Student: The target is a YCII-related domain-containing protein from the Rhizobium/Agrobacterium group, and the design is an 86-residue minibinder.

Target sequence: MLAIRFALSDPAKADERNALVDEHKAHLRSGHVSILQSGPINDASGVYCGGVVVASVGSMDEMRQFSERDPFVMHGVYSSVSIYEWRPTISNRD

Starting design: SEDEDEDEFEDAGLSPSQRRARLEEGQSDSRRNYRRRKRQYYALLRKIKRNGGASEADKKRLRFLRKMIRRTEDLLKIIKRKLKAL

In silico complex, binder last:
Amino acid sequence: MLAIRFALSDPAKADERNALVDEHKAHLRSGHVSILQSGPINDASGVYCGGVVVASVGSMDEMRQFSERDPFVMHGVYSSVSIYEWRPTISNRD
Amino acid sequence: SEDEDEDEFEDAGLSPSQRRARLEEGQSDSRRNYRRRKRQYYALLRKIKRNGGASEADKKRLRFLRKMIRRTEDLLKIIKRKLKAL
Repeated sequence: MLAIRFALSDPAKADERNALVDEHKAHLRSGHVSILQSGPINDASGVYCGGVVVASVGSMDEMRQFSERDPFVMHGVYSSVSIYEWRPTISNRD
Repeated sequence: SEDEDEDEFEDAGLSPSQRRARLEEGQSDSRRNYRRRKRQYYALLRKIKRNGGASEADKKRLRFLRKMIRRTEDLLKIIKRKLKAL
């Protein structure tokens, strides 16, 4: 199954983000879940506001456990995290 | 566009050898981060010893470093299990 995590970064935690970004990237690359795509997101004004991860998982609990171990979650760099099952029905390549 | 499409979609990105290579890369990254945080931790312990005690900033930094070290140890255990399961 596919899962998607939307995360919003706390703008008051920029120093913590900078101190943790290497561990965050290593977490995403660890193979804890099979990540199909990940990257930062910007708000409507084009300002960085968080990140998205799309992963192949055996269960939604696997995705929640992955997210709970993310340094950005553990240290409050992300102020908001939402996790959904993603069921793509239309797919076009860009 | 049923179970076969979903299975093909989930497997389309990586072969077994690609999964191993990705896990080994992640292991290497995590080991590098672990060594970096360990060096910072021991450097801070030496500073505290020289100063005859830990400031409040030192105590906060120690808690941060211990948490990051423990987290990376747990992640390395996960990666090791995933590698064994291939």

How do they fit together?

Tutor: Every structure and outcome here comes from a computer prediction, not from an experiment. On the binder's first helix, Asp29 forms a salt bridge with target Arg29, Arg36 with target Asp22 and Glu23, and Arg37 with target Glu23. The second helix lays Phe64, Met68, Arg71 and Leu75 across target Leu20, His27, Ser30, Pro71, Met74 and His75. A binder loop carrying Phe9 also reaches the target.

Student: What happens with L23I/D29G/R71K?

Tutor: Binder Leu23 grazes target Ser30 and Gly31, Asp29 has its salt bridge, and Arg71 hydrogen-bonds to target His27 and the backbone of Arg69. The modelled interface deteriorates sharply, leaving no reliable pose. Any of these mutations could be responsible.

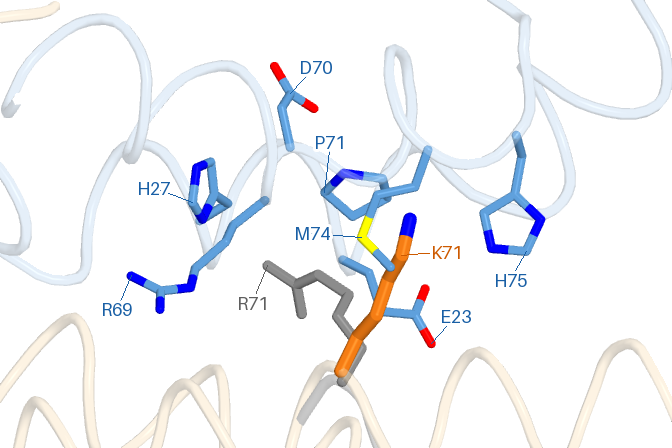
R71K overlaid on the earlier pose, with the old side chain gray, the new one orange, and target residues including His27 and Arg69 blue. Dashes in these pictures mark polar contacts in a single prediction; the text counts only contacts that most of the models share.

Student: And L75F/I78V?

Tutor: Binder Leu75 rests against target His27 and Ser30, and Ile78 against His32. The predicted loss is large, and the binder's placement becomes uncertain. Phenylalanine may crowd its site, or valine may fall short.

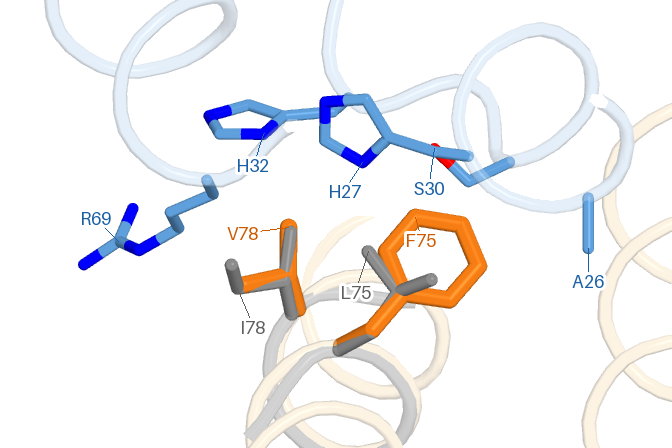
L75F/I78V overlaid on the earlier pose, near target His27, Ser30 and His32.

Student: How about L23Q/S30I?

Tutor: Binder Leu23 only brushes target Ser30 and Gly31, as binder Ser30 does target Ala26. By the model, this variant is much less likely to bind. No dependable pose emerges, suggesting that lightly touching positions can still matter.

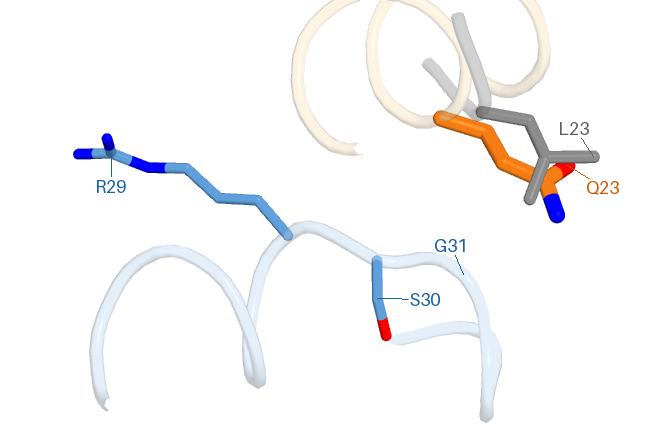
L23Q overlaid on the earlier pose, beside target Arg29, Ser30 and Gly31.

Student: What does D29A/K82R do?

Tutor: Binder Asp29 pairs with target Arg29, and Lys82 leans on target His32. Predicted binding is about unchanged, so the starting design remains the current lead. Ala29 loses the salt bridge, while Arg82 hydrogen-bonds to the backbone of target Gly31 and His32, and the binder's loop gains contacts. These changes may offset each other.

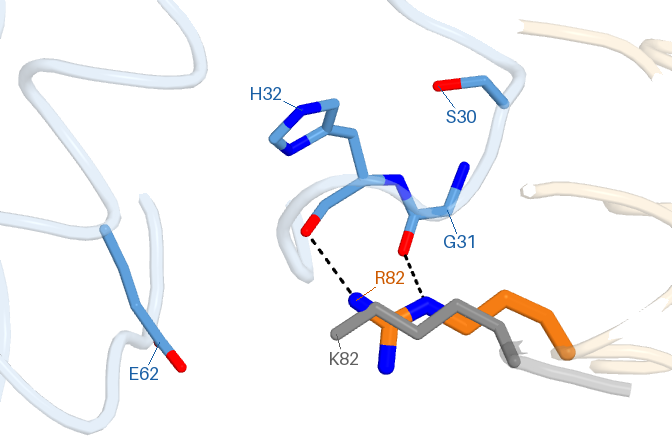
K82R beside target Ser30, Gly31 and His32.

Student: And G26F/F64L?

Tutor: Binder Gly26 skims target Arg29, while Phe64 lies against target Leu20 and His75. This step is predicted to weaken binding, and its pose is uncertain. A ring may not fit at position 26, or leucine may cover the Phe64 site less well.

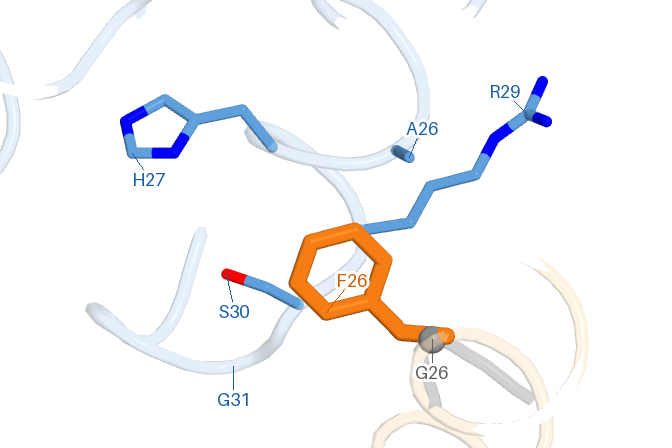
G26F overlaid on the earlier pose, near target Ala26, Arg29 and Ser30.

Student: What about R71Y?

Tutor: Besides its hydrogen bonds, binder Arg71 contacts target Pro71 and Met74. The modelled interface improves, and this becomes the current lead. Tyr71 keeps those contacts and the bonds to target His27 and Arg69, adding packing against Arg69 as the pose shifts. A rigid ring tipped with a hydroxyl probably suits this partly nonpolar, partly polar site.

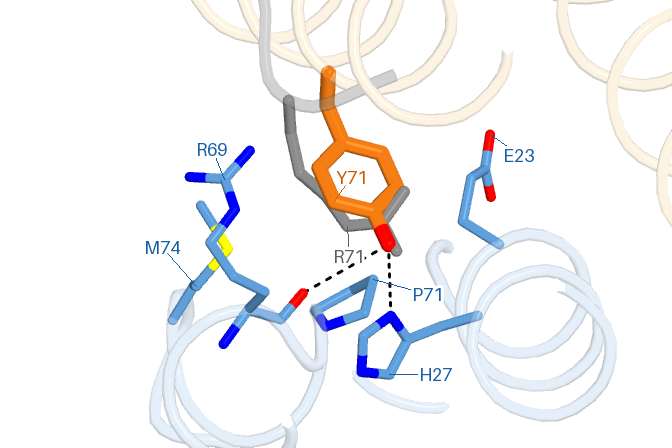
R71Y among target His27, Arg69, Pro71 and Met74.

Student: With Tyr71 in place, what does R19K do?

Tutor: Binder Arg19 has no consistent contact with the target, and the prediction stays level. Lysine finds no partner either, which may be why.

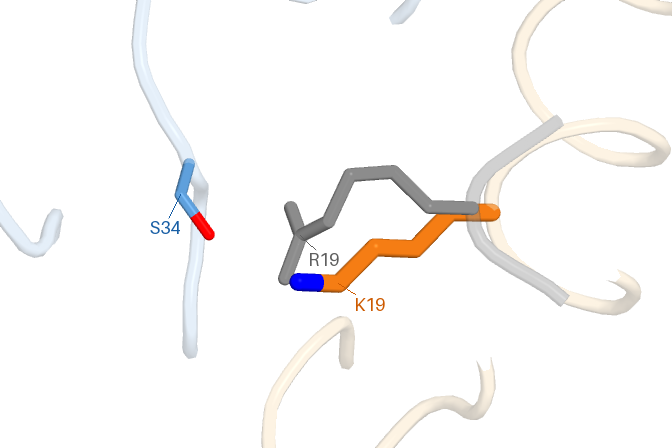
R19K with target Ser34.

Student: And E25K?

Tutor: Binder Glu25 has no lasting target contact in this lead. Reversing its charge leaves predicted binding much the same, so it is not kept. Lys25 merely grazes target Arg29, perhaps too lightly for repulsion to count.

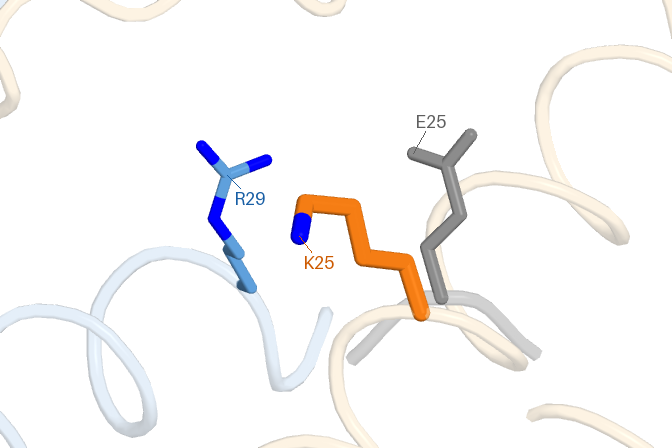
E25K near target Arg29.

Student: What comes of D5A/L23E?

Tutor: Binder Asp5 lightly touches target Lys25, and Leu23 still brushes target Ser30 and Gly31. The pair is predicted to destabilize the complex greatly. No reliable pose remains, and this step alone cannot separate the two mutations.

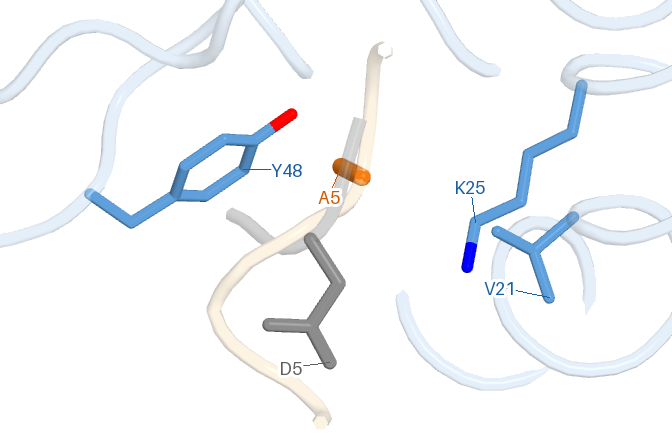
D5A overlaid on the earlier pose, near target Val21, Lys25 and Tyr48.

Student: How does S30K fare?

Tutor: Binder Ser30 just reaches target Ala26. Lysine brings a large predicted loss, with no trustworthy placement. Isoleucine here was also part of a losing variant, so there may be room only for a small side chain.

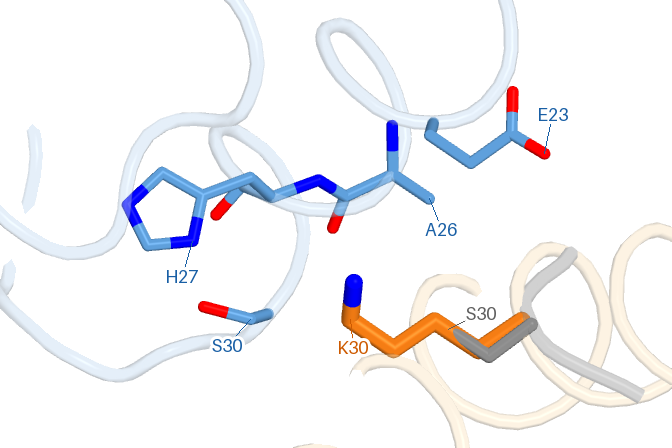
S30K near target Glu23, Ala26 and His27.

Student: And E6M/R19Y/D74N?

Tutor: Binder Glu6 skims target Pro40, Asp74 skims target Arg69, and Arg19 has no regular partner. The modelled interface deteriorates. Met6 meets target Lys25, Tyr19 brushes Gly31, and Asn74 has no steady contact. The loop gains other contacts, but binder Tyr71 loses its packing against target Arg69. No single cause stands out.

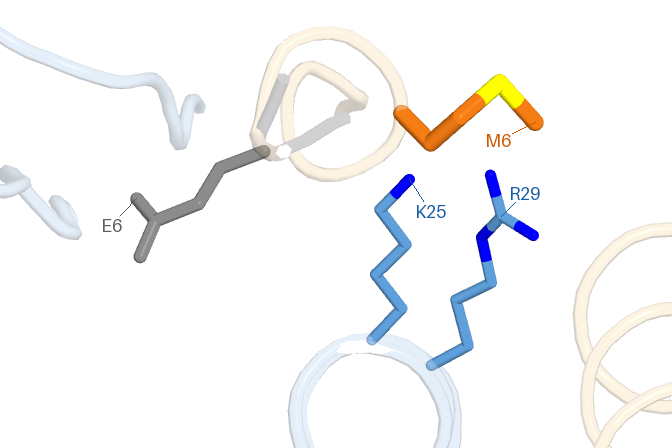
E6M near target Lys25 and Arg29, with the old binder overlaid on the new pose.

Student: What about F9L?

Tutor: Binder Phe9 now grazes target Ile35, Leu36 and Gln37. There is no real predicted gain or loss, and the lead stands. Leu9 nestles against target Leu28, Arg29 and Ile35 and makes a backbone hydrogen bond with Ser38, so extra contacts need not mean stronger predicted binding.

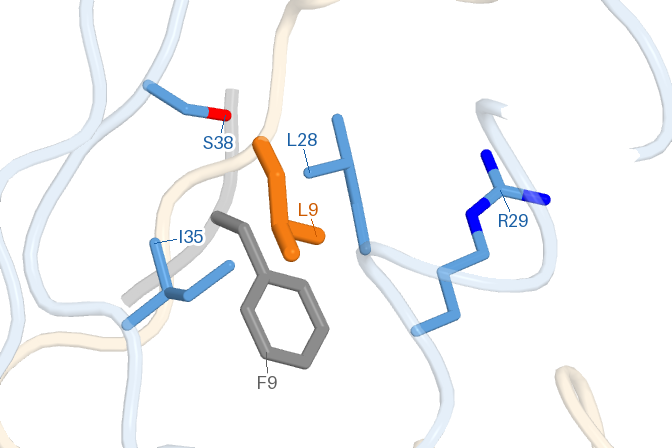
F9L among target Leu28, Arg29, Ile35 and Ser38.

Student: And D29E/T72S?

Tutor: Binder Asp29 bridges to target Arg29, and Thr72 brushes target Glu23. This step is predicted to strengthen binding, and both mutations join the current lead. Glu29 keeps the salt bridge and adds packing against target Ala26 and Arg29. Ser72 has no steady contact, while binder Tyr71 trades packing against target Arg69 for Glu23. Glutamate's extra reach may help, though its effect is not isolated.

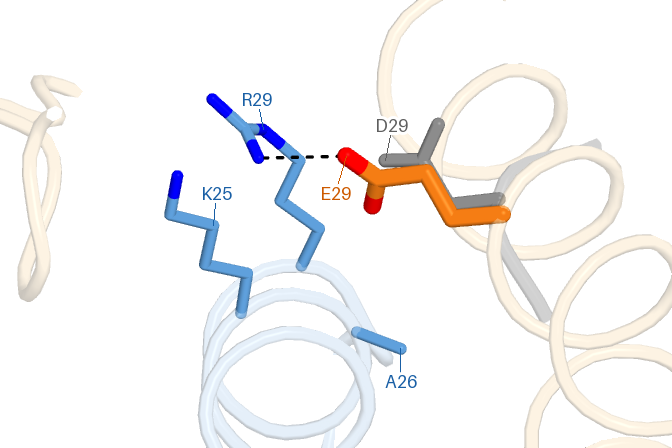
D29E beside target Lys25, Ala26 and Arg29.

Student: From there, what does F9R/I79L do?

Tutor: Binder Phe9 lightly touches target Leu36 and Gln37, and Ile79 sits on target Ser30. The model makes binding far less likely. Yet Arg9 lies against target Gln37 and Leu79 still meets Ser30, so the contacts do not explain the loss.

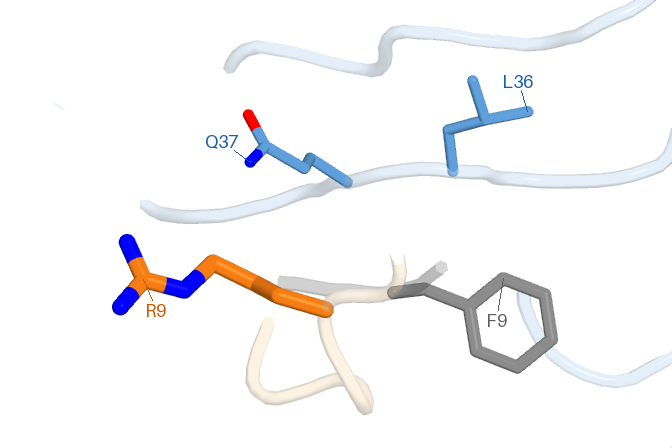
F9R near target Leu36 and Gln37, with the old binder overlaid on the new pose.

Student: And F9Y?

Tutor: It replaces the same lightly engaged Phe9, and predicted binding holds steady, so the lead is unchanged. Tyr9 rests on target Ile35, and binder Tyr71 regains its packing against target Arg69, apparently to little effect.

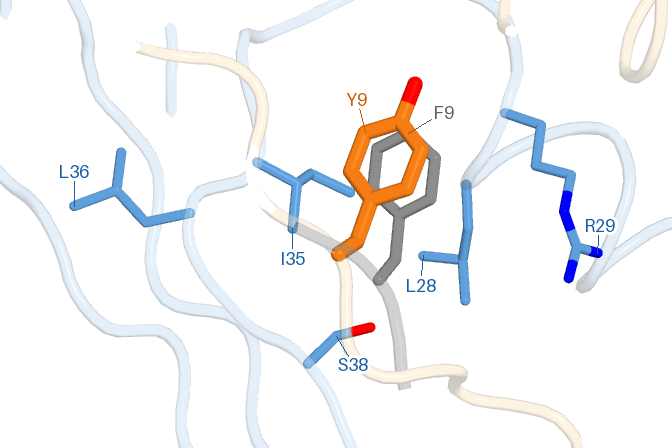
F9Y near target Ile35, Leu36 and Ser38.

Student: What happens with D11L/A12E/L75D?

Tutor: Binder Asp11 grazes target Leu36, Ala12 has no steady partner, and Leu75 covers target Ala26, His27 and Ser30. The modelled interface deteriorates severely. Leu11 settles against Leu36, but Asp75 retains only Ser30, and binder Tyr71 exchanges its hydrogen bonds to target His27 and Arg69 for one to His75. A short, charged side chain in leucine's packing site is a plausible cause.

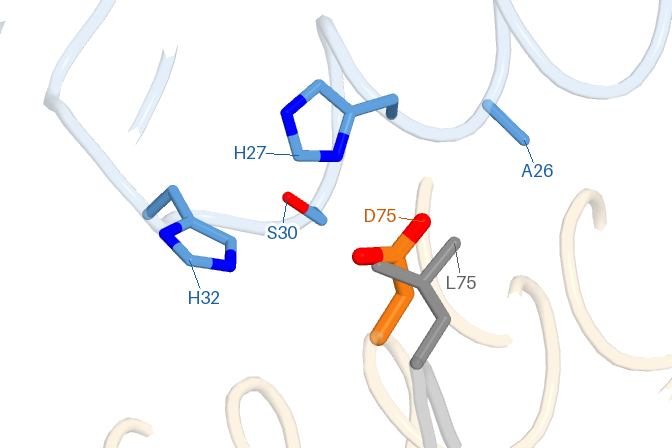
L75D beside target Ala26, His27 and Ser30.

Student: What about L23E alone?

Tutor: Binder Leu23 skims target Arg29, Ser30 and Gly31. This mutation by itself is predicted to weaken binding greatly, leaving no reliable pose, so it could account for the D5A/L23E result. Variants carrying isoleucine or glutamine also lost, hinting that both leucine's shape and its nonpolar character matter, although those had other mutations too.

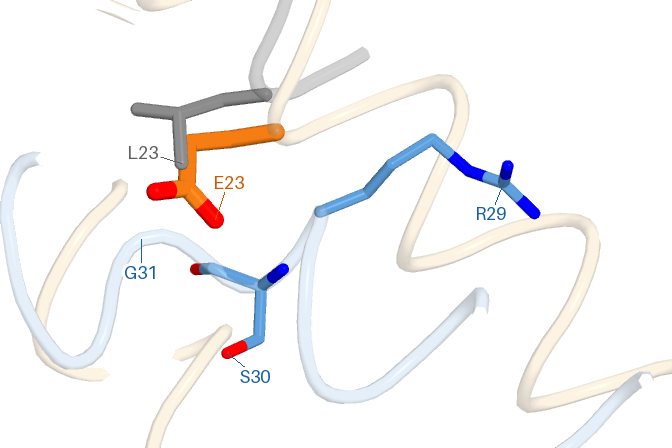
L23E beside target Arg29, Ser30 and Gly31.

Student: And E8Y/R19Y/M68K?

Tutor: Binder Glu8 brushes target Ser38, Arg19 remains unengaged, and Met68 lies against target Leu20 and Glu23. A large predicted loss follows, with the placement unresolved. Putting a charge against Leu20 may be costly, but the tyrosines could contribute.

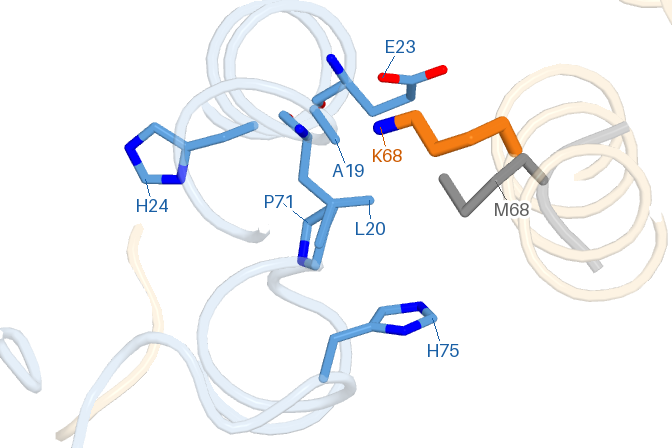
M68K overlaid on the earlier pose, near target Leu20, Glu23 and His75.

Student: How does F9Y/E25K/K82N fare?

Tutor: In this lead, binder Phe9 grazes target Leu36 and Gln37, Glu25 forms a salt bridge with target Arg29, and Lys82 rests on target Gly31. The combination is predicted to stabilize the complex and becomes the current lead. Tyr9 lies against target Gln37, Asn82 hydrogen-bonds to the backbone of target Ser30 and Gly31, and binder Arg22 and Leu23 gain packing. Lys25 contacts target Arg29 despite their like charges. Since F9Y and E25K were each neutral earlier, Asn82's amide is a plausible contributor, but no variant isolates it.

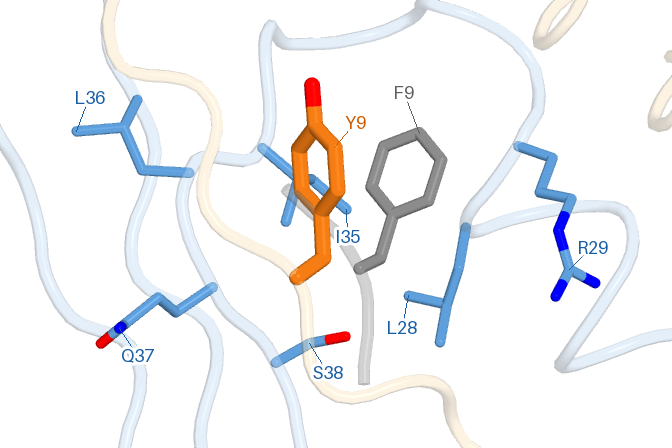
F9Y near target Ile35, Leu36 and Gln37.

Student: Which design is best overall?

Tutor: The one carrying F9Y/E25K/D29E/R71Y/T72S/K82N, a large predicted gain over the start, with a confidently modelled interface.

Final design: SEDEDEDEYEDAGLSPSQRRARLEKGQSESRRNYRRRKRQYYALLRKIKRNGGASEADKKRLRFLRKMIRYSEDLLKIIKRNLKAL

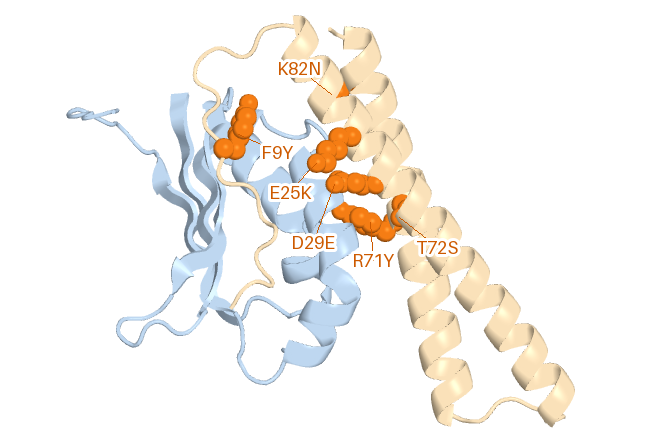
The final complex, with the target pale blue, the binder pale orange, and side chains that differ from the start as orange spheres.

Student: So what does this target want from a binder?

Tutor: On the binder's second helix, the predictions favor nonpolar side chains: Phe64 and Met68 over target Leu20, and Leu75 and Ile79 around target Ser30. Between them, Tyr71 combines ring packing with hydrogen bonds to target His27 and the Arg69 backbone, and is the best-supported single gain.

On the first helix, they favor complementary charges, with Arg36 and Arg37 facing the acidic patch of target Asp22 and Glu23, and Glu29 facing target Arg29. Binder Arg22, Asn33 and Asn82 supply hydrogen bonds to the target's backbone, while loop position 9 accepts phenylalanine, leucine or tyrosine.

They also favor keeping binder Leu23 and a small residue at binder position 30, however slight their contacts look. The clearest things to avoid are glutamate at 23 and lysine at 30. Charge at binder positions 68 and 75, or a bulky ring at 75, also looks unfavorable, though that evidence comes only from combined mutations.